Researcher: The target is a nuclear transport factor 2 family protein from Kibdelosporangium philippinense, and the binder is a nanobody.

Target sequence: MENELFAPDFFSHPLGTTGFEAGKHAWRTLISHFPDYRLVAEDILVDADRVAVRSAVAGIPVPDDGVQPMLIEIFRVADGRFVEAWGLGQGLPLEVLSADS

Starting nanobody: EVQLVESGGGLVQAGGSLRLSCAASGSTSNSFMMRWYRQAPGKQRELVASIIGNRLTSYVDSVKGRFTISRDNAENTLYLQMNSLKPEDTAVYYCWDLPDLYDGDAYWGQGTQVTVSS

In silico complex, binder last:
Amino acid sequence: MENELFAPDFFSHPLGTTGFEAGKHAWRTLISHFPDYRLVAEDILVDADRVAVRSAVAGIPVPDDGVQPMLIEIFRVADGRFVEAWGLGQGLPLEVLSADS
Amino acid sequence: EVQLVESGGGLVQAGGSLRLSCAASGSTSNSFMMRWYRQAPGKQRELVASIIGNRLTSYVDSVKGRFTISRDNAENTLYLQMNSLKPEDTAVYYCWDLPDLYDGDAYWGQGTQVTVSS
């Protein structure tokens, strides 16, 4: 996909990065470990220039501790593009990102 | 698997109105984001309007106050109401659909011609 969804100066607070390249890399790393990894948006809430998305996480092992994988994100939108994001998740296999080889 | 068919284009005099429709087949009624783009002869395709869900809309400055994007989830249809049309609005208008924010590709329609004569 052409990079029309994210502004060039898009800032990701969870990753601490400008632009979308770090997010693309993280996604590719997760897919390399979990070929069926995907996010499924379950709630989309819109107010003013903000979009909140609650997502289920599919295609990964569910921990025995009963924590269901999920992600909540808030995006700020300007001129039809994402310019800023915040997020918090649980049950995500983030260890594969730090062990990225 | 999603097919988009635009309609409602045509020839109209300056100051007139048109309503474009984009019917999606093979898609869900809950697409994350939909957009209208346009491409004038000899120019690059430009974003005209976006809608997230049914509520968060945005427009390129040149059409603000004249164009309205909307969608009908029950009919799985995207609309662009174009009022106070100007010759500068002449272009092929394309529907764009992003069904899922994270997974899968965006889809493009084949376009519908809008011609505004003075």

How does it sit?

Modeller: All structures and binding effects here are computed, and none is measured. Numbering runs sequentially along each chain, without an antibody scheme.

The nanobody lies across largely hydrophobic strands of the target. In CDR1, F32 rests on target I44, V51 and F82, while R35 hydrogen-bonds to the target backbone. CDR2 covers target V46, V51, V77 and nearby loops. CDR3 reaches target L5, L39, E73, F75 and F82.

Researcher: This design begins as the running best. What does L101S do, given that the leucine lies against target F75 and F82?

Modeller: It is predicted to bind far worse, and no reliable pose emerges. Serine is small and polar, so it probably cannot cover those two aromatic rings.

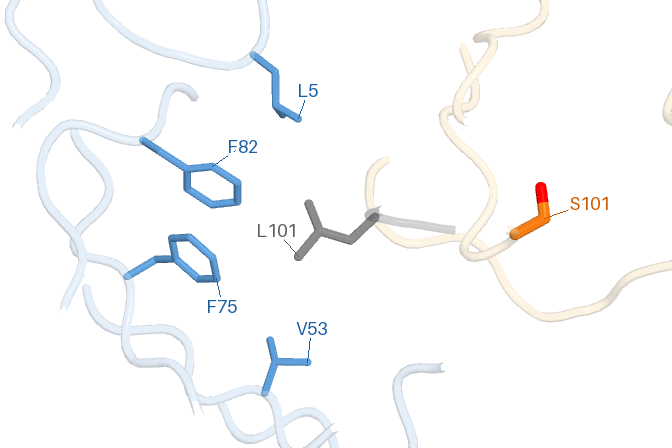
L101S overlaid on the earlier pose beside target F75 and F82, with the old side chain gray, the new one orange and target residues blue. Each close-up shows one of several predicted models, with close polar atoms joined by dashes; some don't hold up in repeat predictions, and the text doesn't count them.

Researcher: Next is L56P+L98G+Y102N. L56 touches target V46, D49 and V77, L98 touches target L5, and Y102 meets target L39 and hydrogen-bonds to E73.

Modeller: The calculation disfavors it, and the pose is uncertain. All three substitutions remove nonpolar surface, but their effects cannot be separated.

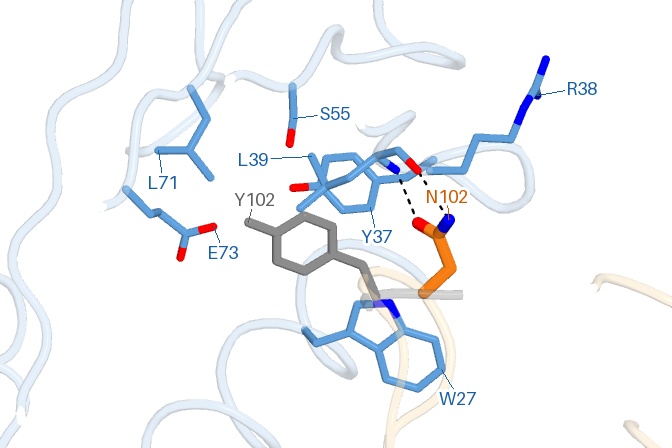
Y102N with target L39, S55 and E73.

Researcher: What about Y102D alone, replacing the tyrosine at target L39 and E73?

Modeller: That brings a large predicted loss, again without a dependable pose. Aspartate lacks the ring and would put negative charge near the target's acidic E73, both plausible costs.

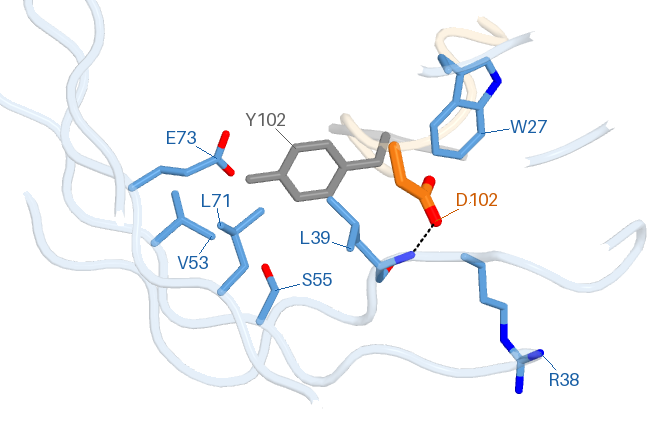
Y102D with target L39, V53 and E73.

Researcher: Still on the starting design, G53L changes a CDR2 glycine that has no lasting contact with the target.

Modeller: Predicted binding is improved, so this becomes the running best. The leucine settles on target I44 and V46. Binder L101 and Y102 also reach target V53, and Y102 adds target A41. The benefit may come from that added packing or from a less flexible loop.

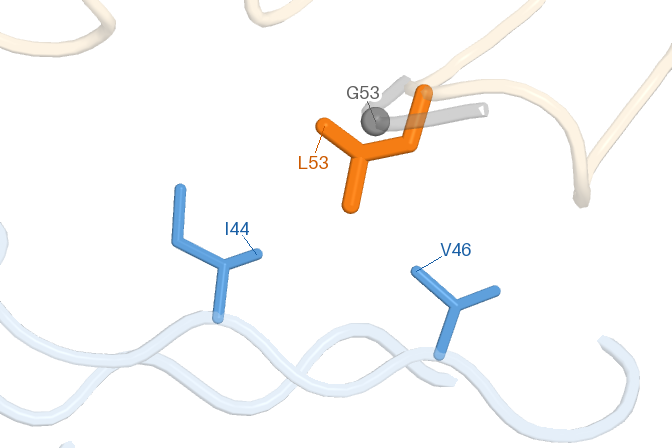
G53L with target I44 and V46.

Researcher: Now F32Y+R35Y+Y102H. F32 sits on target I44, V51 and F82, and R35 bonds to the backbone of target E4 and G80. Y102 now lies on target L39, A41 and V53, with hydrogen bonds to S55 and E73.

Modeller: The modelled interaction gets much weaker, and the binder cannot be placed with confidence. Three contact sites change together, so none can be singled out.

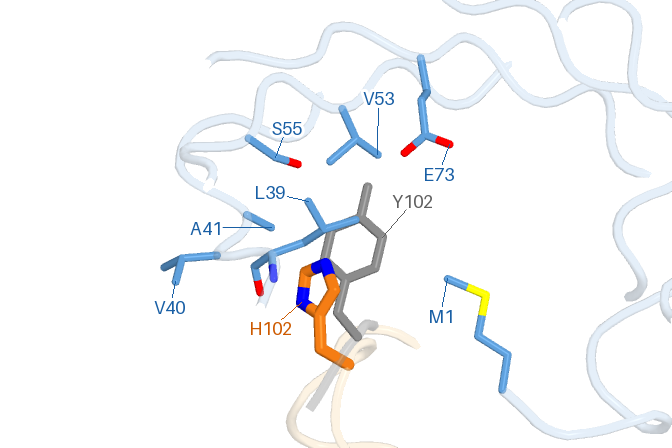
Y102H overlaid on the earlier pose beside target L39, S55 and E73.

Researcher: And L53A, shortening the binder leucine on target I44 and V46?

Modeller: Predicted binding is essentially unchanged, and leucine stays. Alanine only grazes those residues. Binder L101 trades target V53 for F75, and Y102 loses target A41. Since alanine does about as well, the earlier gain may owe more to replacing glycine than to leucine's length.

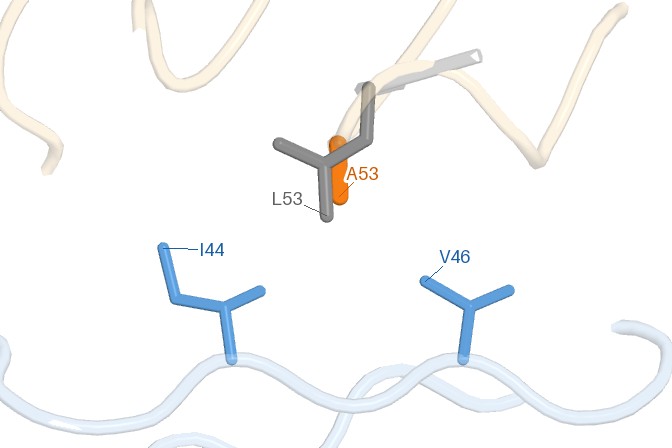
L53A with target I44 and V46.

Researcher: F32Y by itself adds a hydroxyl to the ring on target I44, V51 and F82. How does it fare?

Modeller: It is strongly disfavored by the calculation. The tyrosine holds no stable contact and the pose shifts, with binder I52 moving from target V51 to F82. This hydrophobic patch probably offers neither room nor a partner for a hydroxyl.

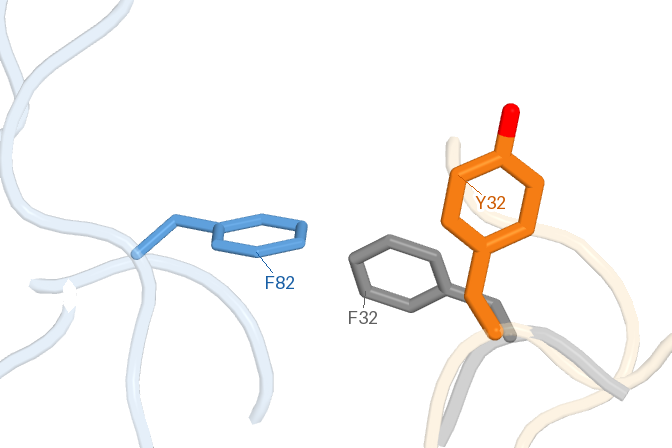
F32Y near target F82, with the old binder overlaid on the new pose.

Researcher: Then comes R35K+S58N+L101I. R35 bonds to the backbone of target E4 and G80, S58 touches target D79 and bonds to G80, and L101 lies on target V53 and F82.

Modeller: This is a predicted gain, and all three carry into the new running best. K35 keeps both backbone bonds, N58 rests on target D79 and G80, and I101 covers target F75 and F82. Binder W96 and W108 now meet target E4, while binder Y37 loses its hydrogen bond to it. A closer fit is plausible, but no single substitution can take the credit.

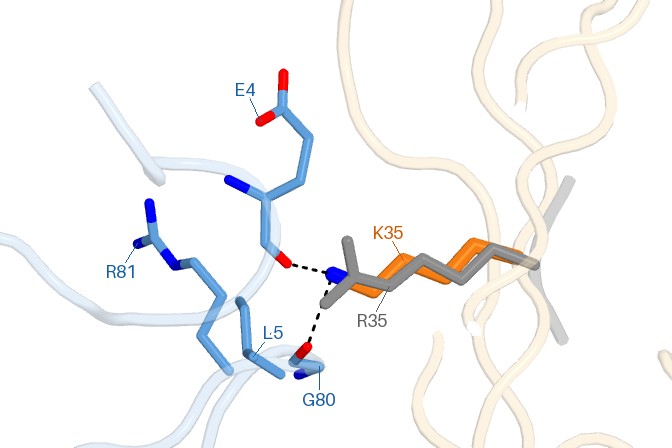
R35K with target E4, G80 and R81.

Researcher: What happens with L56M, where the leucine now touches target D49 and V77?

Modeller: The modelled interaction stays about as strong, so leucine remains. Methionine keeps both contacts and adds target V46, while binder N58 loses target G80. A flexible hydrophobic chain seems an adequate stand-in.

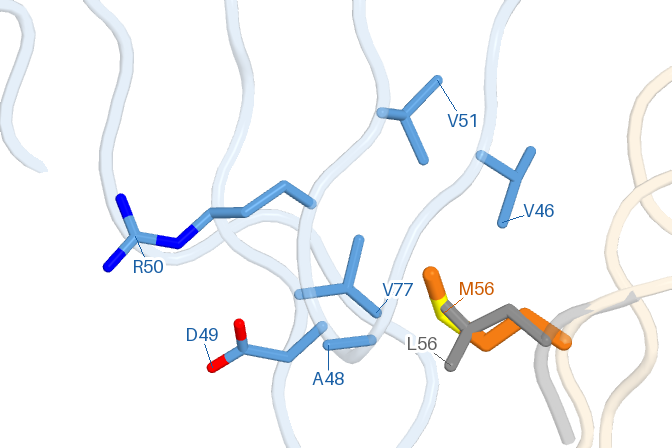
L56M with target V46, D49 and V77.

Researcher: And L56F, at that same spot on target D49 and V77?

Modeller: Predicted binding is sharply reduced. The ring keeps those contacts and adds target V46 and A48, and binder N58 again loses target G80. The contacts don't explain the drop, though they show that touching more residues is no guarantee.

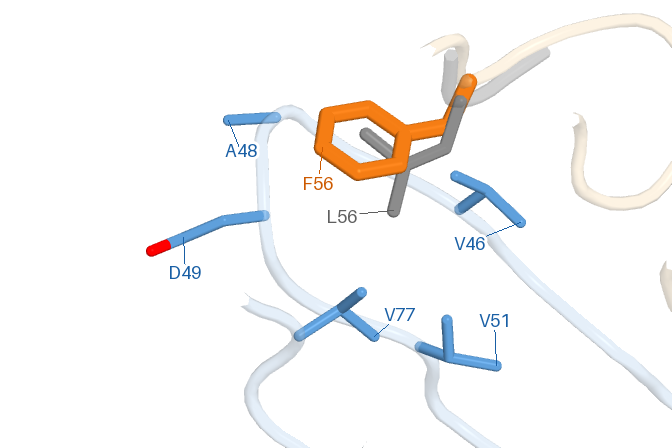
L56F with target V46, A48, D49 and V77.

Researcher: N58S restores the original serine, replacing the asparagine on target D79 and G80.

Modeller: The calculation finds little difference, and N58 is kept. Serine hydrogen-bonds to the backbone of target G80, which binder K35 now also rests against. This suggests the earlier triple's gain came from position 35, position 101 or both.

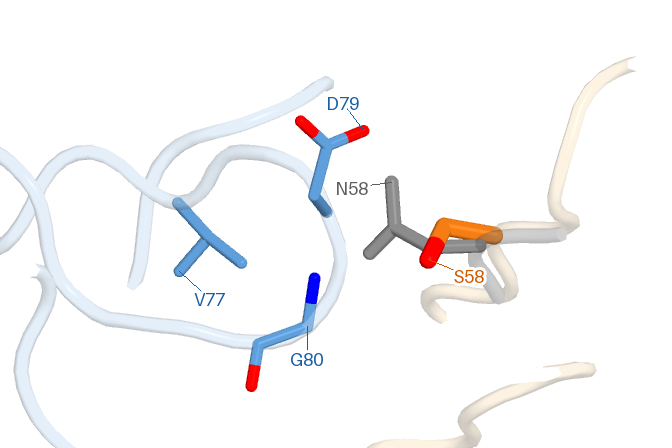
N58S with target D79 and G80.

Researcher: How about K35R+N54G+I101L? K35 bonds to the backbone of target E4 and G80, N54 has no persistent contact, and I101 covers target F75 and F82.

Modeller: The predicted loss is large. Arginine keeps the bonds but brings its charge close to target R81. G54 stays out of contact, L101 trades target F75 for V53, and binder W96 loses target E4. Undoing the changes at 35 and 101 may be the cost, though glycine could also loosen CDR2.

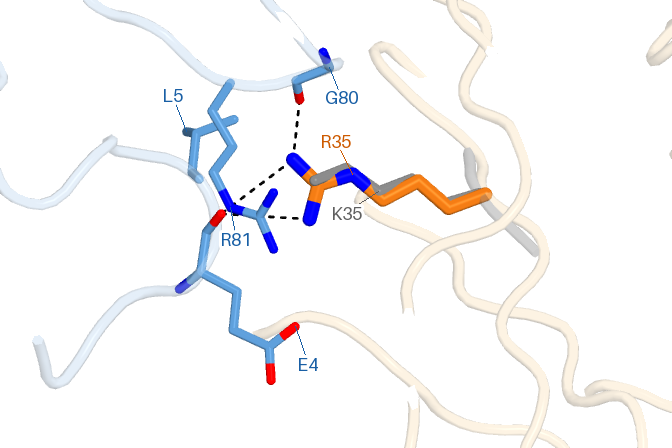
K35R with target E4, G80 and R81.

Researcher: Next, L53F+N58T+L98I. These binder residues currently touch target I44, the D79 and G80 loop, and L5, respectively.

Modeller: This variant is predicted to bind worse. The pose shifts as F53 spreads over target I44, V51, V53 and F75. T58 only brushes the target, and I98 keeps target L5. Binder F32 loses target I44 and V51, so the new ring may be displacing it, although the substitutions are not isolated.

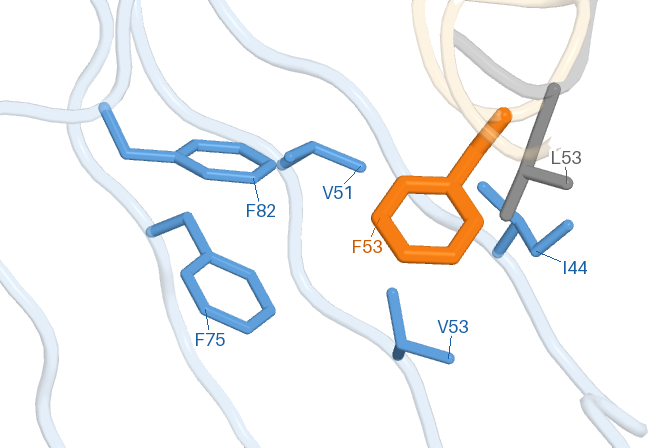
L53F with target I44, V51, V53 and F75, with the old binder overlaid on the new pose.

Researcher: G104L changes a CDR3 glycine that makes no regular contact. What is the result?

Modeller: The modelled interaction gets stronger, making this the running best. Leucine reaches F20 on a target helix, although binder Y102 loses target V53. It probably helps by extending the hydrophobic interface to an aromatic side chain the binder had left uncovered.

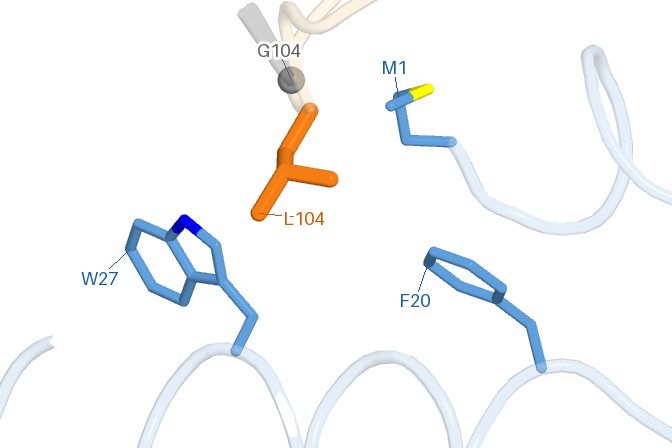
G104L with target M1, F20 and W27.

Researcher: What does N58S do on this background, where asparagine touches just target D79?

Modeller: Predicted binding again holds level, and N58 stays. Serine makes the same contact, so either small polar residue appears to serve.

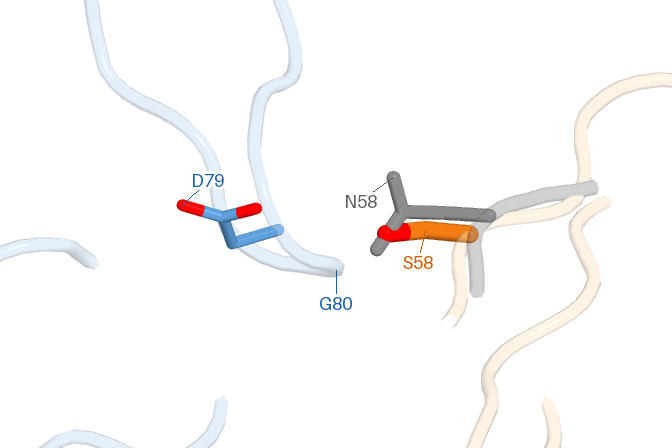
N58S with target D79 and G80.

Researcher: Now K35R+L53F+L56Y. K35 has its backbone bonds to target E4 and G80, L53 touches target I44, and L56 lies on target V46, D49 and V77.

Modeller: There is no clear predicted gain or loss, so the running best stands. R35 keeps the bonds, again near target R81. F53 covers target I44 and V46, while Y56 lies on target V77 and G80 and bonds to the G80 backbone. Binder W96 moves from target E4 to N3. Gains and losses may cancel, but arginine at 35 and rings at 53 and 56 are evidently tolerated in this combination.

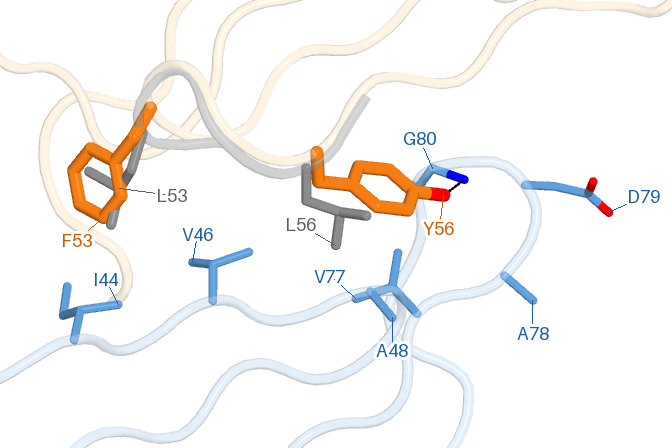
L56Y and L53F with target I44, V46, V77 and G80.

Researcher: What about F32W, a larger ring for the site on target I44, V51 and F82?

Modeller: It is predicted to bind much worse. Tryptophan lies on target F75 and F82, leaving I44 and V51, and binder R55 loses a backbone bond to target V46. The ring is probably too large for phenylalanine's place.

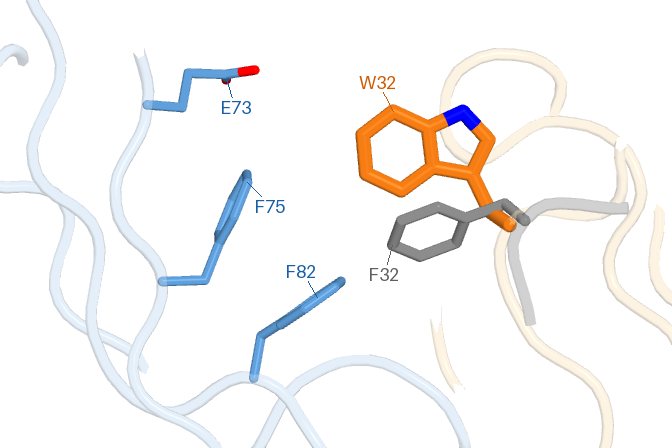
F32W with target E73, F75 and F82.

Researcher: And F32L+L56R+N58A? F32 holds target I44, V51 and F82, L56 holds target V46, D49 and V77, and N58 touches target D79.

Modeller: The calculation heavily disfavors the set. L32 and R56 only skim the target, A58 has no lasting contact, and binder M33 loses target L5. Packing seems to loosen in both CDR1 and CDR2, with no one substitution clearly responsible.

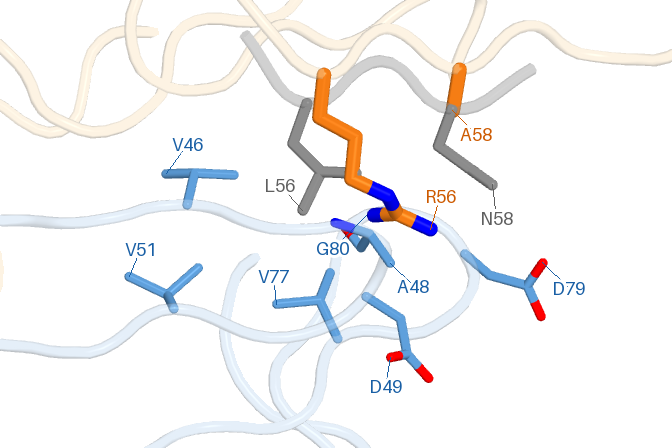
L56R and N58A with target V46, D49, V77 and D79.

Researcher: F32I puts a branched aliphatic chain at that site on target I44, V51 and F82.

Modeller: Predicted binding falls steeply. Isoleucine keeps only target I44, and binder M33 moves onto target F82. Hydrophobicity alone seems insufficient without phenylalanine's shape and reach.

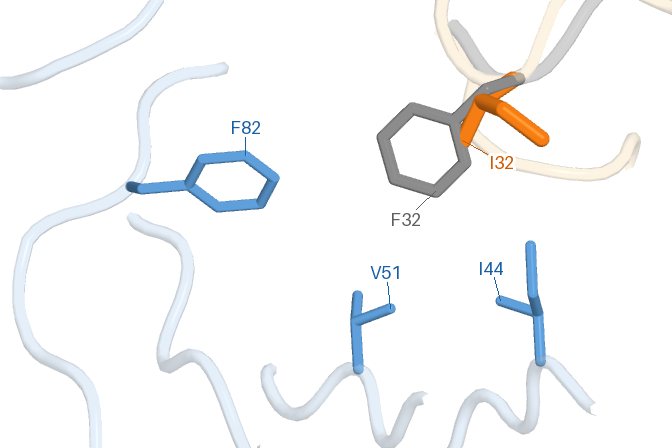
F32I with target I44, V51 and F82.

Researcher: Which design comes out best overall?

Modeller: The one carrying R35K+G53L+S58N+L101I+G104L. It is predicted to bind far better than the start, with a confidently modelled interface.

Final sequence: EVQLVESGGGLVQAGGSLRLSCAASGSTSNSFMMKWYRQAPGKQRELVASIILNRLTNYVDSVKGRFTISRDNAENTLYLQMNSLKPEDTAVYYCWDLPDIYDLDAYWGQGTQVTVSS

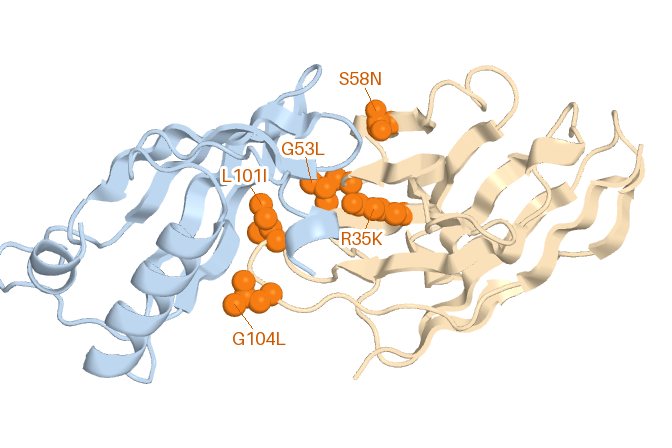
The whole final complex, with the target pale blue, the binder pale orange and side chains that differ from the start as orange spheres.

Researcher: So what does this target want from a binder?

Modeller: The predictions favor well-fitted hydrophobic side chains, supported by a few hydrogen bonds. They want phenylalanine at binder position 32, spanning target I44, V51 and F82. Tyrosine at 102 combines packing on target L39 and A41 with bonds to S55 and E73. Position 101 suits an aliphatic residue against target F75 and F82, and leucine at 104 adds target F20.

Position 53 does better with leucine or alanine than with glycine, and 56 takes leucine or methionine. Position 58 accepts serine or asparagine. Lysine at 35 holds the backbone of target E4 and G80, though its advantage over arginine is never isolated.

The calculations advise against replacing F32, putting serine at 101 or aspartate at 102, and introducing phenylalanine alone at 56.